# Tuning a nanobody against a putative gamma-glutamylcyclotransferase

The target, a putative bacterial gamma-glutamylcyclotransferase or one domain of it: MELLFVYGTLREPAIQKKIFGRIIPGSPGVLHGYKISSKEFTDGIYPVIFPQEMDIVKGMVLEVTSSELSNCDEYEGDGYTRFKVTLESGKTAWVYTDVAFG

The starting binder, a 125-residue nanobody numbered sequentially along its chain: EVQLVESGGGLVQPGGSLRLSCAASGFTISGYPMAWFRQAPGKEREGVSGIMIYVGITYYADSVKGRFTISSDNAKNTVYLQMNSLRPEDTAVYYCARAADPRILGYSAKNYDYWGKGTLVTVSS

In silico complex, binder last:
């Protein structure tokens, strides 16, 4: 089982059902040292997180299988990547952001 | 199923204010980008403002920046558009819309798959 920290649409039960085939009860989570921002493309904007030492991101922590995590990779697409972070709770979780991060 | 019901339109003098409401049902507004569009007679629908509630991101068309404010009340599952300093060129039918892709707050109408029936705003002396 993997932990996934979600701050966007993967918190929505309908999206979880589509991606995972089930609704995953999550728990609240907080990520320090990052802020939510946006990245613009030709016809819109999408959310990303960036390092910002005085900020936090509030979200949800989901327990997912490795197979479910692969489904998330496909859902997030080529524009997002995931990496491991330590949450306020001390737990380690995966989080998605823009592939140009860093 | 998914429904969007706009209200709050009316006749107002230039310089006046109106607050539009979009009551949503069949989904939770925090899960999908929401936007206001408007369409004047003989023109295409144009984006006015949009919001991604989960992440706190908003956008405004250049023509309305500083005059309009988009907001939401998640408990009422309702999105609002506060329109101040109204001008005759703001006259249009205003539509509420829900994004087709929940990850993207799109600028143009093609990004939205559910629409309300609209509420008429007339700015006239």
């Amino acid at each position: 089982m993997e932990l996934l920290f979600v701050y966007g649409t993967l918190r929505e039960p309908a999206i979880q059902k589509k991606i995972f085939g089930r609704i995953i009860p999550g728990s609240p989570g907080v990520l320090h040292g990052y802020k939510i921002s946006s990245k613009e493309f030709t016809d819109g904007i999408y959310p990303v997180i960036f390092p910002q030492e005085m900020d936090i991101v509030k979200g949800m922590v989901l327990e997912v299988t490795s197979s479910e995590l692969s489904n998330c990779d496909e859902y997030e697409g080529d524009g997002y990547t995931r990496f491991k972070v330590t949450l306020e709770s001390g737990k380690t979780a995966w989080v998605y952001t823009d592939v140009a991060f860093g | 199923e998914v429904q969007l019901v706009e209200s709050g339109g009316g006749l107002v003098q230039p310089g006046g204010s109106l607050r539009l409401s979009c009551a949503a049902s069949g989904f939770t507004i925090s899960g999908y980008p929401m936007a206001w569009f408007r369409q004047a007679p003989g023109k295409e629908r144009e984006g006015v403002s949009g919001i991604m509630i989960y992440v706190g991101i908003t956008y405004y068309a250049d023509s309305v920046k500083g005059r309009f404010t988009i907001s939401s009340d998640n408990a009422k599952n309702t999105v609002y558009l506060q329109m101040n300093s109204l001008r005759p060129e703001d006259t249009a039918v205003y539509y509420c819309a829900r994004a087709a892709d929940p990850r993207i707050l799109g600028y143009s109408a093609k990004n939205y798959d559910y629409w309300g029936k609209g509420t008429l705003v007339t700015v006239s002396s």

The nanobody's CDR2 lay across the target's Y7, I36 and P47 and reached the helical R11 and neighboring E12. CDR3 followed the target from E40 to I45, where two strands flank an acidic turn, and also met T9, I15 and Y75.

Every structure and outcome here was predicted by computer, and none was measured. Each trial was compared with the baseline, the best design up to that point.

## CDR1 and the acidic turn

The first trial, S30A in CDR1, came out ahead in the prediction. Serine had made no steady contact, and alanine only grazed the target's E12. Nearby, however, the binder's T28 gained a hydrogen bond and close contact with E12, so the benefit may have come from how the loop settled. S30A joined the baseline.

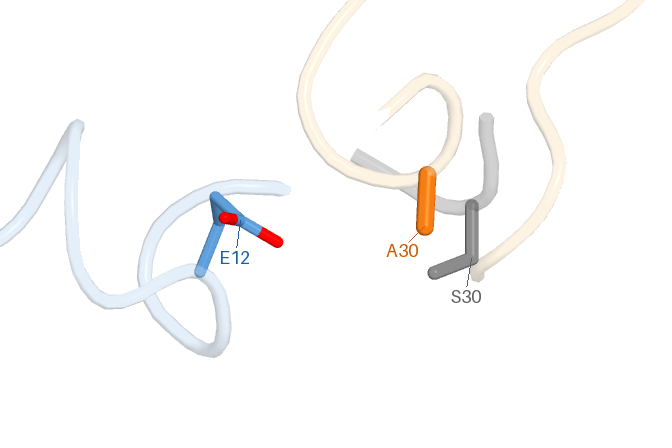
S30A near the target's E12, with the old side chain in gray, the new one in orange and target residues in blue. Here and below, any dashes link polar atoms that lie close in one sampled model; some don't hold up in repeat predictions, and the text doesn't count them.

Y107R, in CDR3, was a predicted loss. Tyrosine had hydrogen-bonded to the target's E40, lain along D43, G44 and I45, and paired backbone to backbone with D43. Arginine formed a salt bridge with E40 but gave up the rest of the turn. Matching one charge apparently could not replace that broad fit.

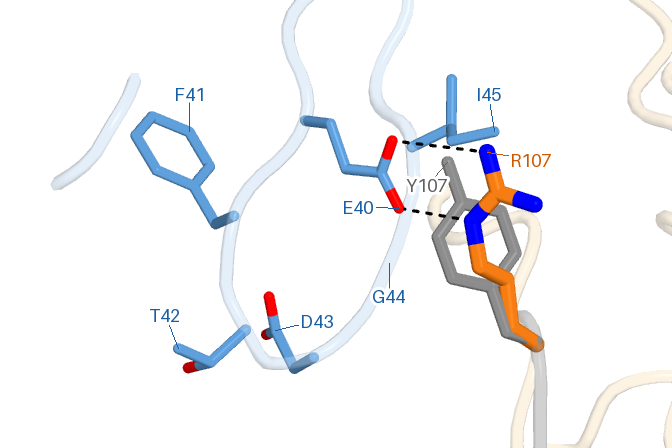
Y107R beside target residues E40 through I45.

## Around R11, E12 and Y75

Y54N+P102K fell far behind in the prediction. In CDR2, Y54 had rested against the target's G8, R11 and E12 and hydrogen-bonded to E12, whereas asparagine offered only a backbone hydrogen bond to R11. In CDR3, lysine traded proline's contacts with the target's T9 and I15 for a salt bridge to E12. The binder's T28 also let go of E12. Lost packing is a plausible cause, though the two mutations cannot be judged separately.

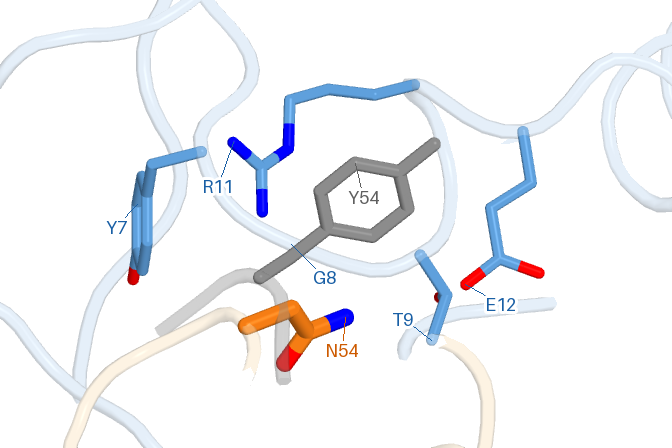
Y54N with the target's Y7, G8, T9, R11 and E12.

G31I in CDR1 brought a predicted loss. Glycine had skimmed the target's T9, E12 and I15. Isoleucine pressed against E12, while the binder's T28 lost that residue and its Y32 lost I15. A greasy side chain is a poor partner for a carboxylate, and its bulk may have displaced its neighbors.

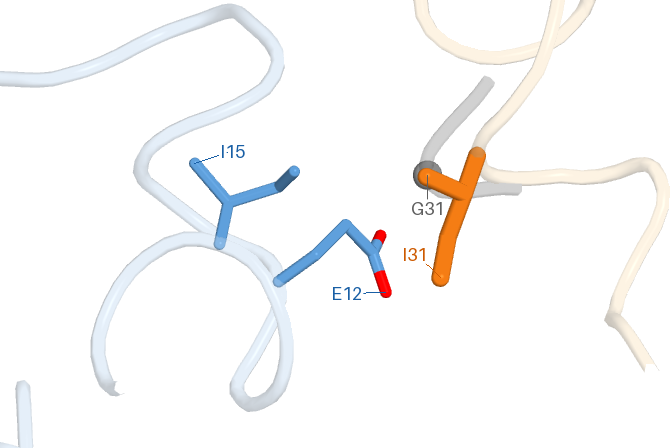
G31I near the target's E12 and I15.

With G31R+R103Y, the predicted loss was large. The pair replaced that same glycine and the CDR3 arginine that had leaned on the target's Y75 and hydrogen-bonded to the backbone of Y75 and E76. The variant could not be placed on the target with confidence, so there were no reliable new contacts to interpret.

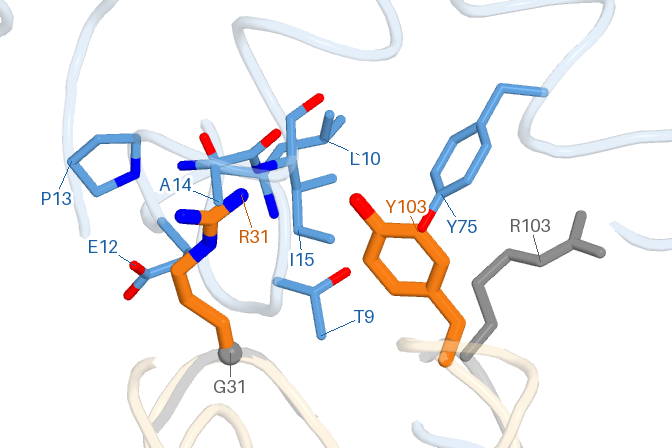
G31R+R103Y laid onto the earlier design's pose, with target residues including T9, E12, I15 and Y75.

R103K+Y107I, both in CDR3, came out behind. Lysine kept the hydrogen bond to the target's Y75 backbone and lay against Y75 and E76, but lost the bond to E76. Isoleucine merely brushed the target's turn, without tyrosine's hydrogen bonds to E40 and D43. More contact disappeared at position 107, although either mutation could have contributed.

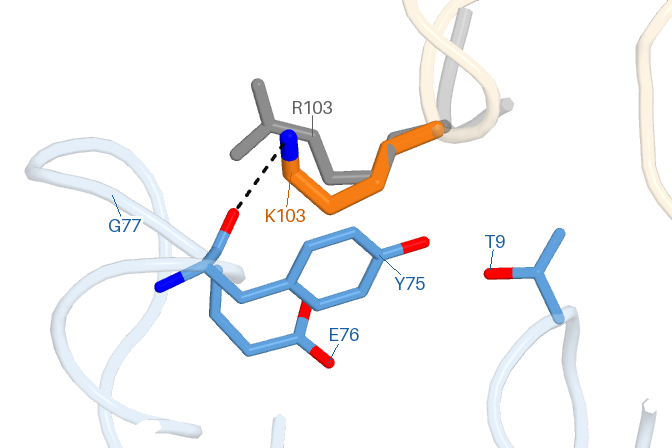
R103K with the target's T9, Y75, E76 and G77.

## The patch around Y7 and P47

V55Y in CDR2 produced a predicted gain. Valine had sat against the target's Y7, I36 and P47. Tyrosine kept those contacts, extended to G8 and T9, and hydrogen-bonded to the T9 backbone. Its ring probably suited the hydrophobic patch while carrying a hydroxyl within reach of a polar partner. The baseline now held S30A+V55Y.

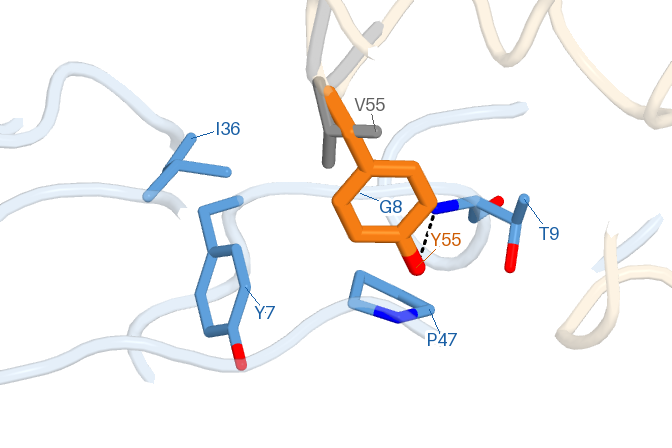
V55Y among the target's Y7, G8, T9, I36 and P47.

## Along E40 to I45

Y107H finished behind in the prediction. Histidine reproduced tyrosine's contacts with the target's turn, including the hydrogen bonds to E40 and D43. Elsewhere, the binder's I104 left the target's F41, and S108 lost its backbone bond to D43. The smaller ring may have supported the surrounding loop less well.

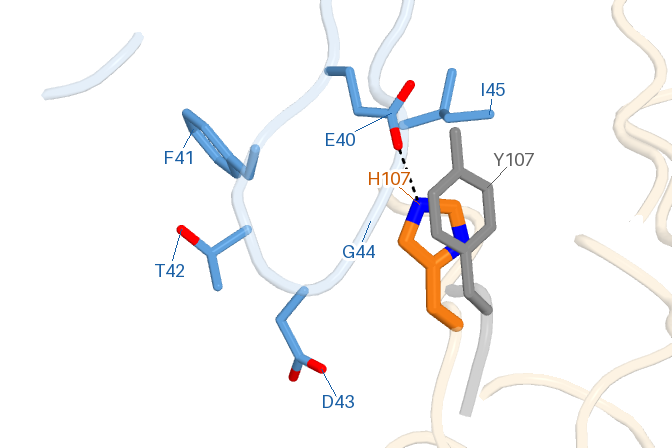
Y107H beside the target's E40 to I45 segment.

Y107E was also a predicted loss. Tyrosine's contacts gave way to a negative charge close to the target's E40, and the binder's S108 and N111 lost their hydrogen bonds to D43. Repulsion probably added to the cost of removing the ring.

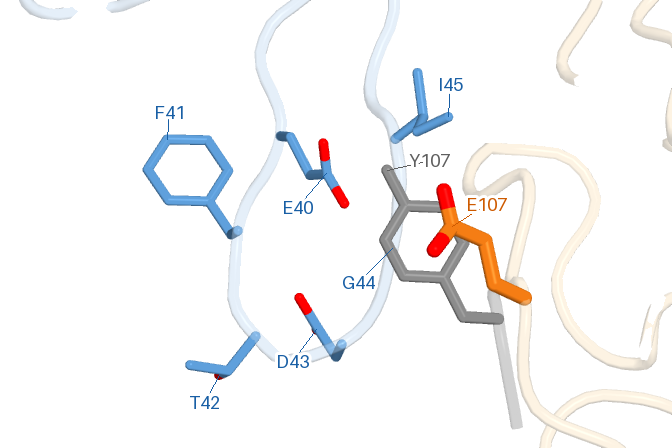
Y107E facing the target's E40, F41, T42, D43, G44 and I45.

## The margins of CDR2 and CDR1

T58W in CDR2 left the prediction about level. Threonine and tryptophan each made only glancing contact with the target's I45, so the extra bulk found little to engage. It was not carried forward.

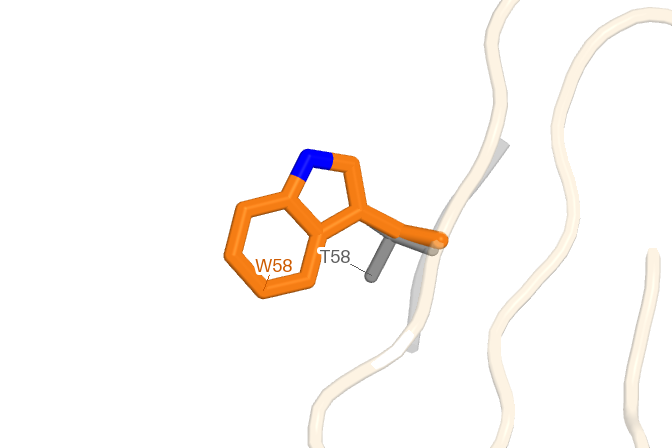
T58W, with no target residue close enough to be drawn.

In CDR1, G31F came out behind. Where glycine had lightly touched the surface, phenylalanine leaned on the target's E12, and the binder's Y54 switched its hydrogen bond from E12 to R11. As with isoleucine, bulk here seemed to disturb the neighbors' hold on E12.

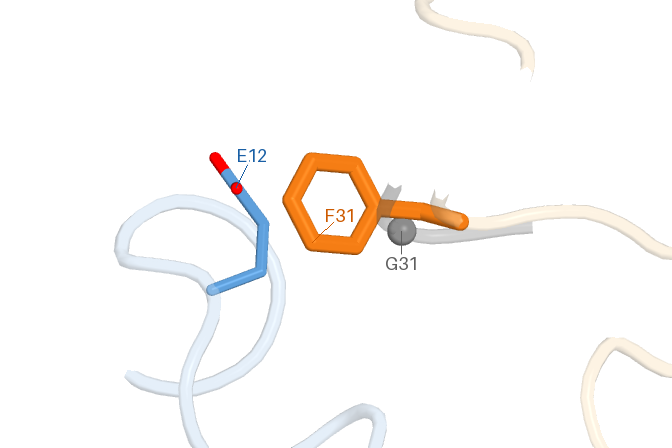
G31F next to the target's E12.

## CDR3 over I45, F41 and D43

L105M in CDR3 registered a predicted loss. Methionine, like leucine, lay against the target's I45 and shared a backbone hydrogen bond with it. The contacts did not explain the difference.

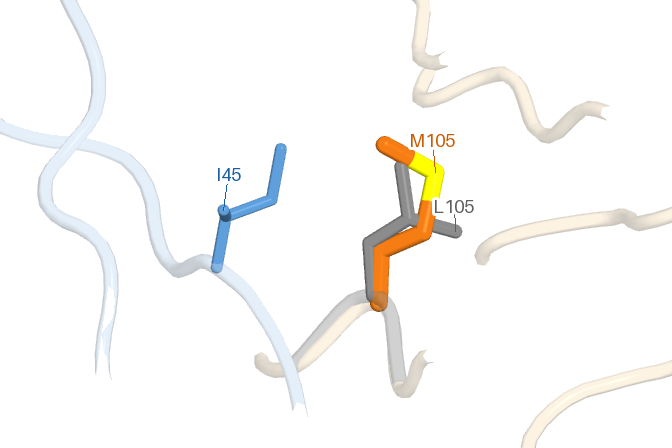
L105M against the target's I45.

Y55L+G106W trailed the baseline in the prediction. Leucine still covered the target's Y7, I36 and P47, but lost tyrosine's reach to G8 and its bond to T9. In CDR3, tryptophan lay against the target's F41 and D43, where glycine had only brushed D43 and G44, while the binder's L105 lost its packing with I45. Giving up Y55 probably hurt, but tryptophan's own effect remained unknown.

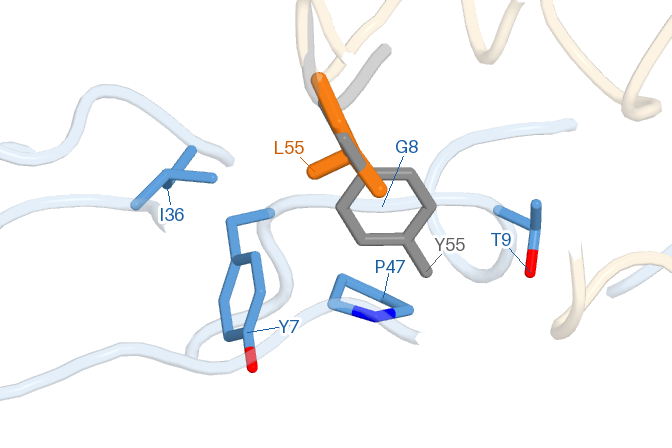
Y55L with the target's Y7, G8, T9, I36 and P47.

N111H, later in CDR3, made no real difference to the prediction. Histidine preserved asparagine's hydrogen bonding to the target's D43 and added contact with F41 and a bond to the D43 backbone. Meanwhile, the binder's S108 lost its backbone bond to D43, perhaps offsetting the additions. The baseline kept asparagine.

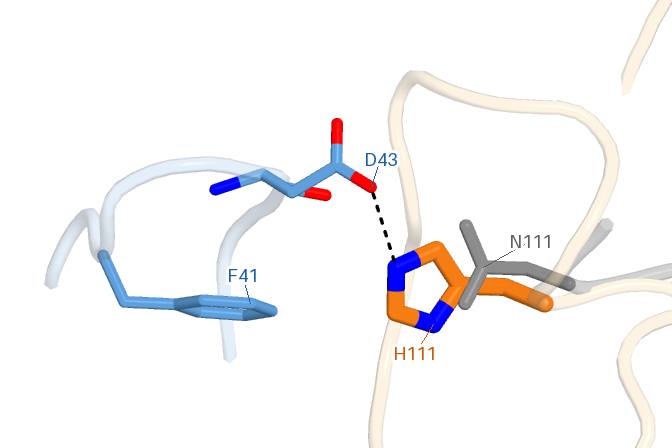
N111H near the target's F41 and D43.

I104G in CDR3 led to a large predicted loss. Isoleucine had rested on the target's F41, while glycine only skimmed I45 and Y46. The binder's L105 also lost its packing with I45, and S108 its hydrogen bonds to D43. Removing the side chain likely both uncovered a hydrophobic surface and loosened the loop.

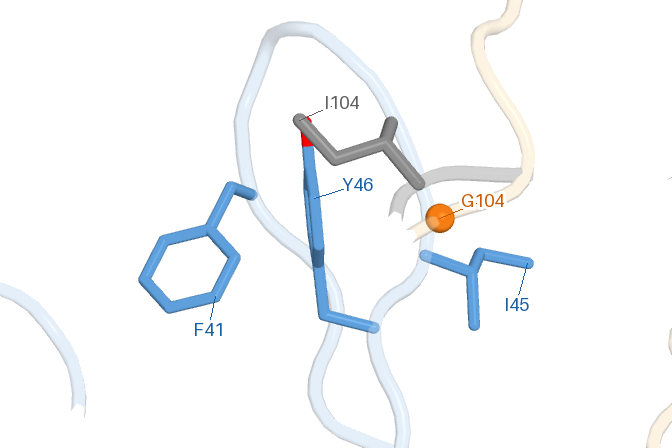
I104G with the target's F41, I45 and Y46.

## CDR3 from T9 to F41

P102Y came out roughly even with the baseline. Tyrosine kept proline's contact with the target's T9 and exchanged I15 for Y75, while the binder's R103 lost its bond to the E76 backbone. This looked like a fair trade, and proline stayed.

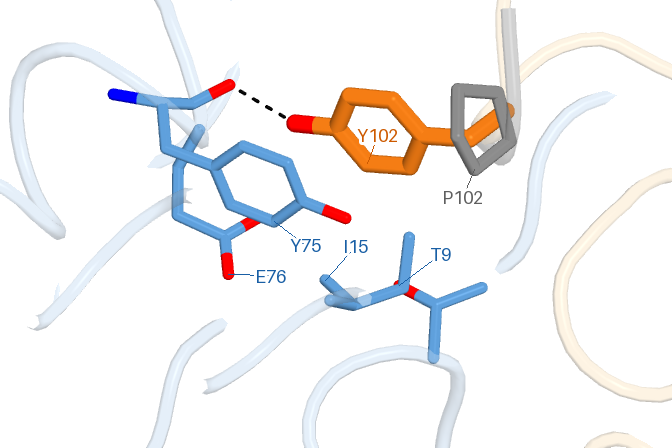
P102Y among the target's T9, I15, Y75 and E76.

A99G+G106Y, both in CDR3, came out ahead in the prediction. Position 99 had no steady target contact before or after. At 106, glycine's faint touch on the turn became a tyrosine ring against the target's F41 and D43, and the binder's R103 gained contact with E76. The ring is the more visible explanation, but glycine at 99 could have helped the loop adjust. Both mutations were kept.

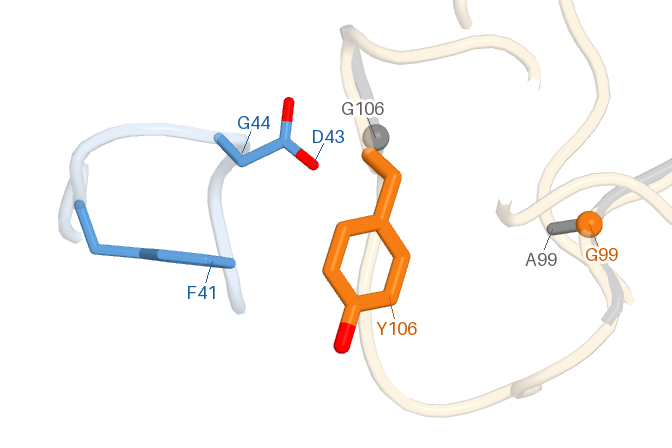
A99G+G106Y with the target's F41, D43 and G44.

## The whole interface

The best design overall carried S30A+V55Y+A99G+G106Y. It came out far ahead of the start in the prediction, with a confidently modelled interface.

Its sequence: EVQLVESGGGLVQPGGSLRLSCAASGFTIAGYPMAWFRQAPGKEREGVSGIMIYYGITYYADSVKGRFTISSDNAKNTVYLQMNSLRPEDTAVYYCARGADPRILYYSAKNYDYWGKGTLVTVSS

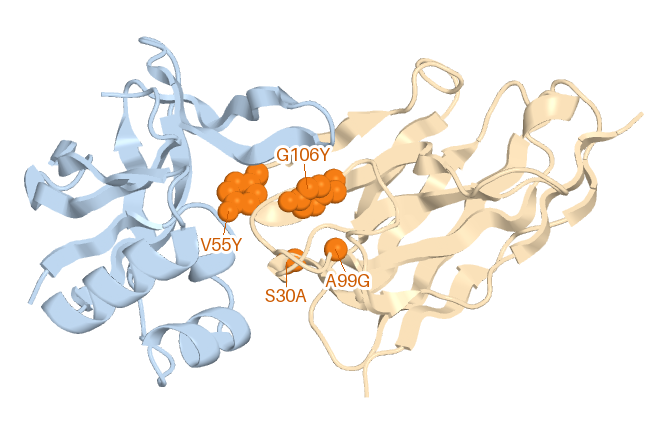
The final complex, with the target in pale blue, the binder in pale orange and the side chains that differ from the start as orange spheres.

The predictions favor a binder that covers this target with aromatic and hydrophobic side chains and anchors them with hydrogen bonds. In CDR2, that means tyrosine at 55 to span the target's Y7, I36 and P47 and reach the T9 backbone, with Y54 beside R11 and E12. In CDR1, they favor alanine at 30 and glycine at 31, which leave T28 able to meet E12.

In CDR3, they favor isoleucine at 104 on the target's F41, leucine at 105 on I45, and tyrosine at 107 along the acidic turn, supported by hydrogen bonds from positions 108 and 111 to D43. Tyrosine at 106 was favored in combination with glycine at 99. R103 bonded to the target's backbone at Y75 and E76, although it was never changed alone. Positions 58, 102 and 111 each tolerated a larger aromatic residue without benefit.

The predictions argue against bulk at 31, removing the side chain at 104, and replacing Y107, whether with an acid, a base or a smaller ring. Neither variant that traded packing for a salt bridge came out ahead.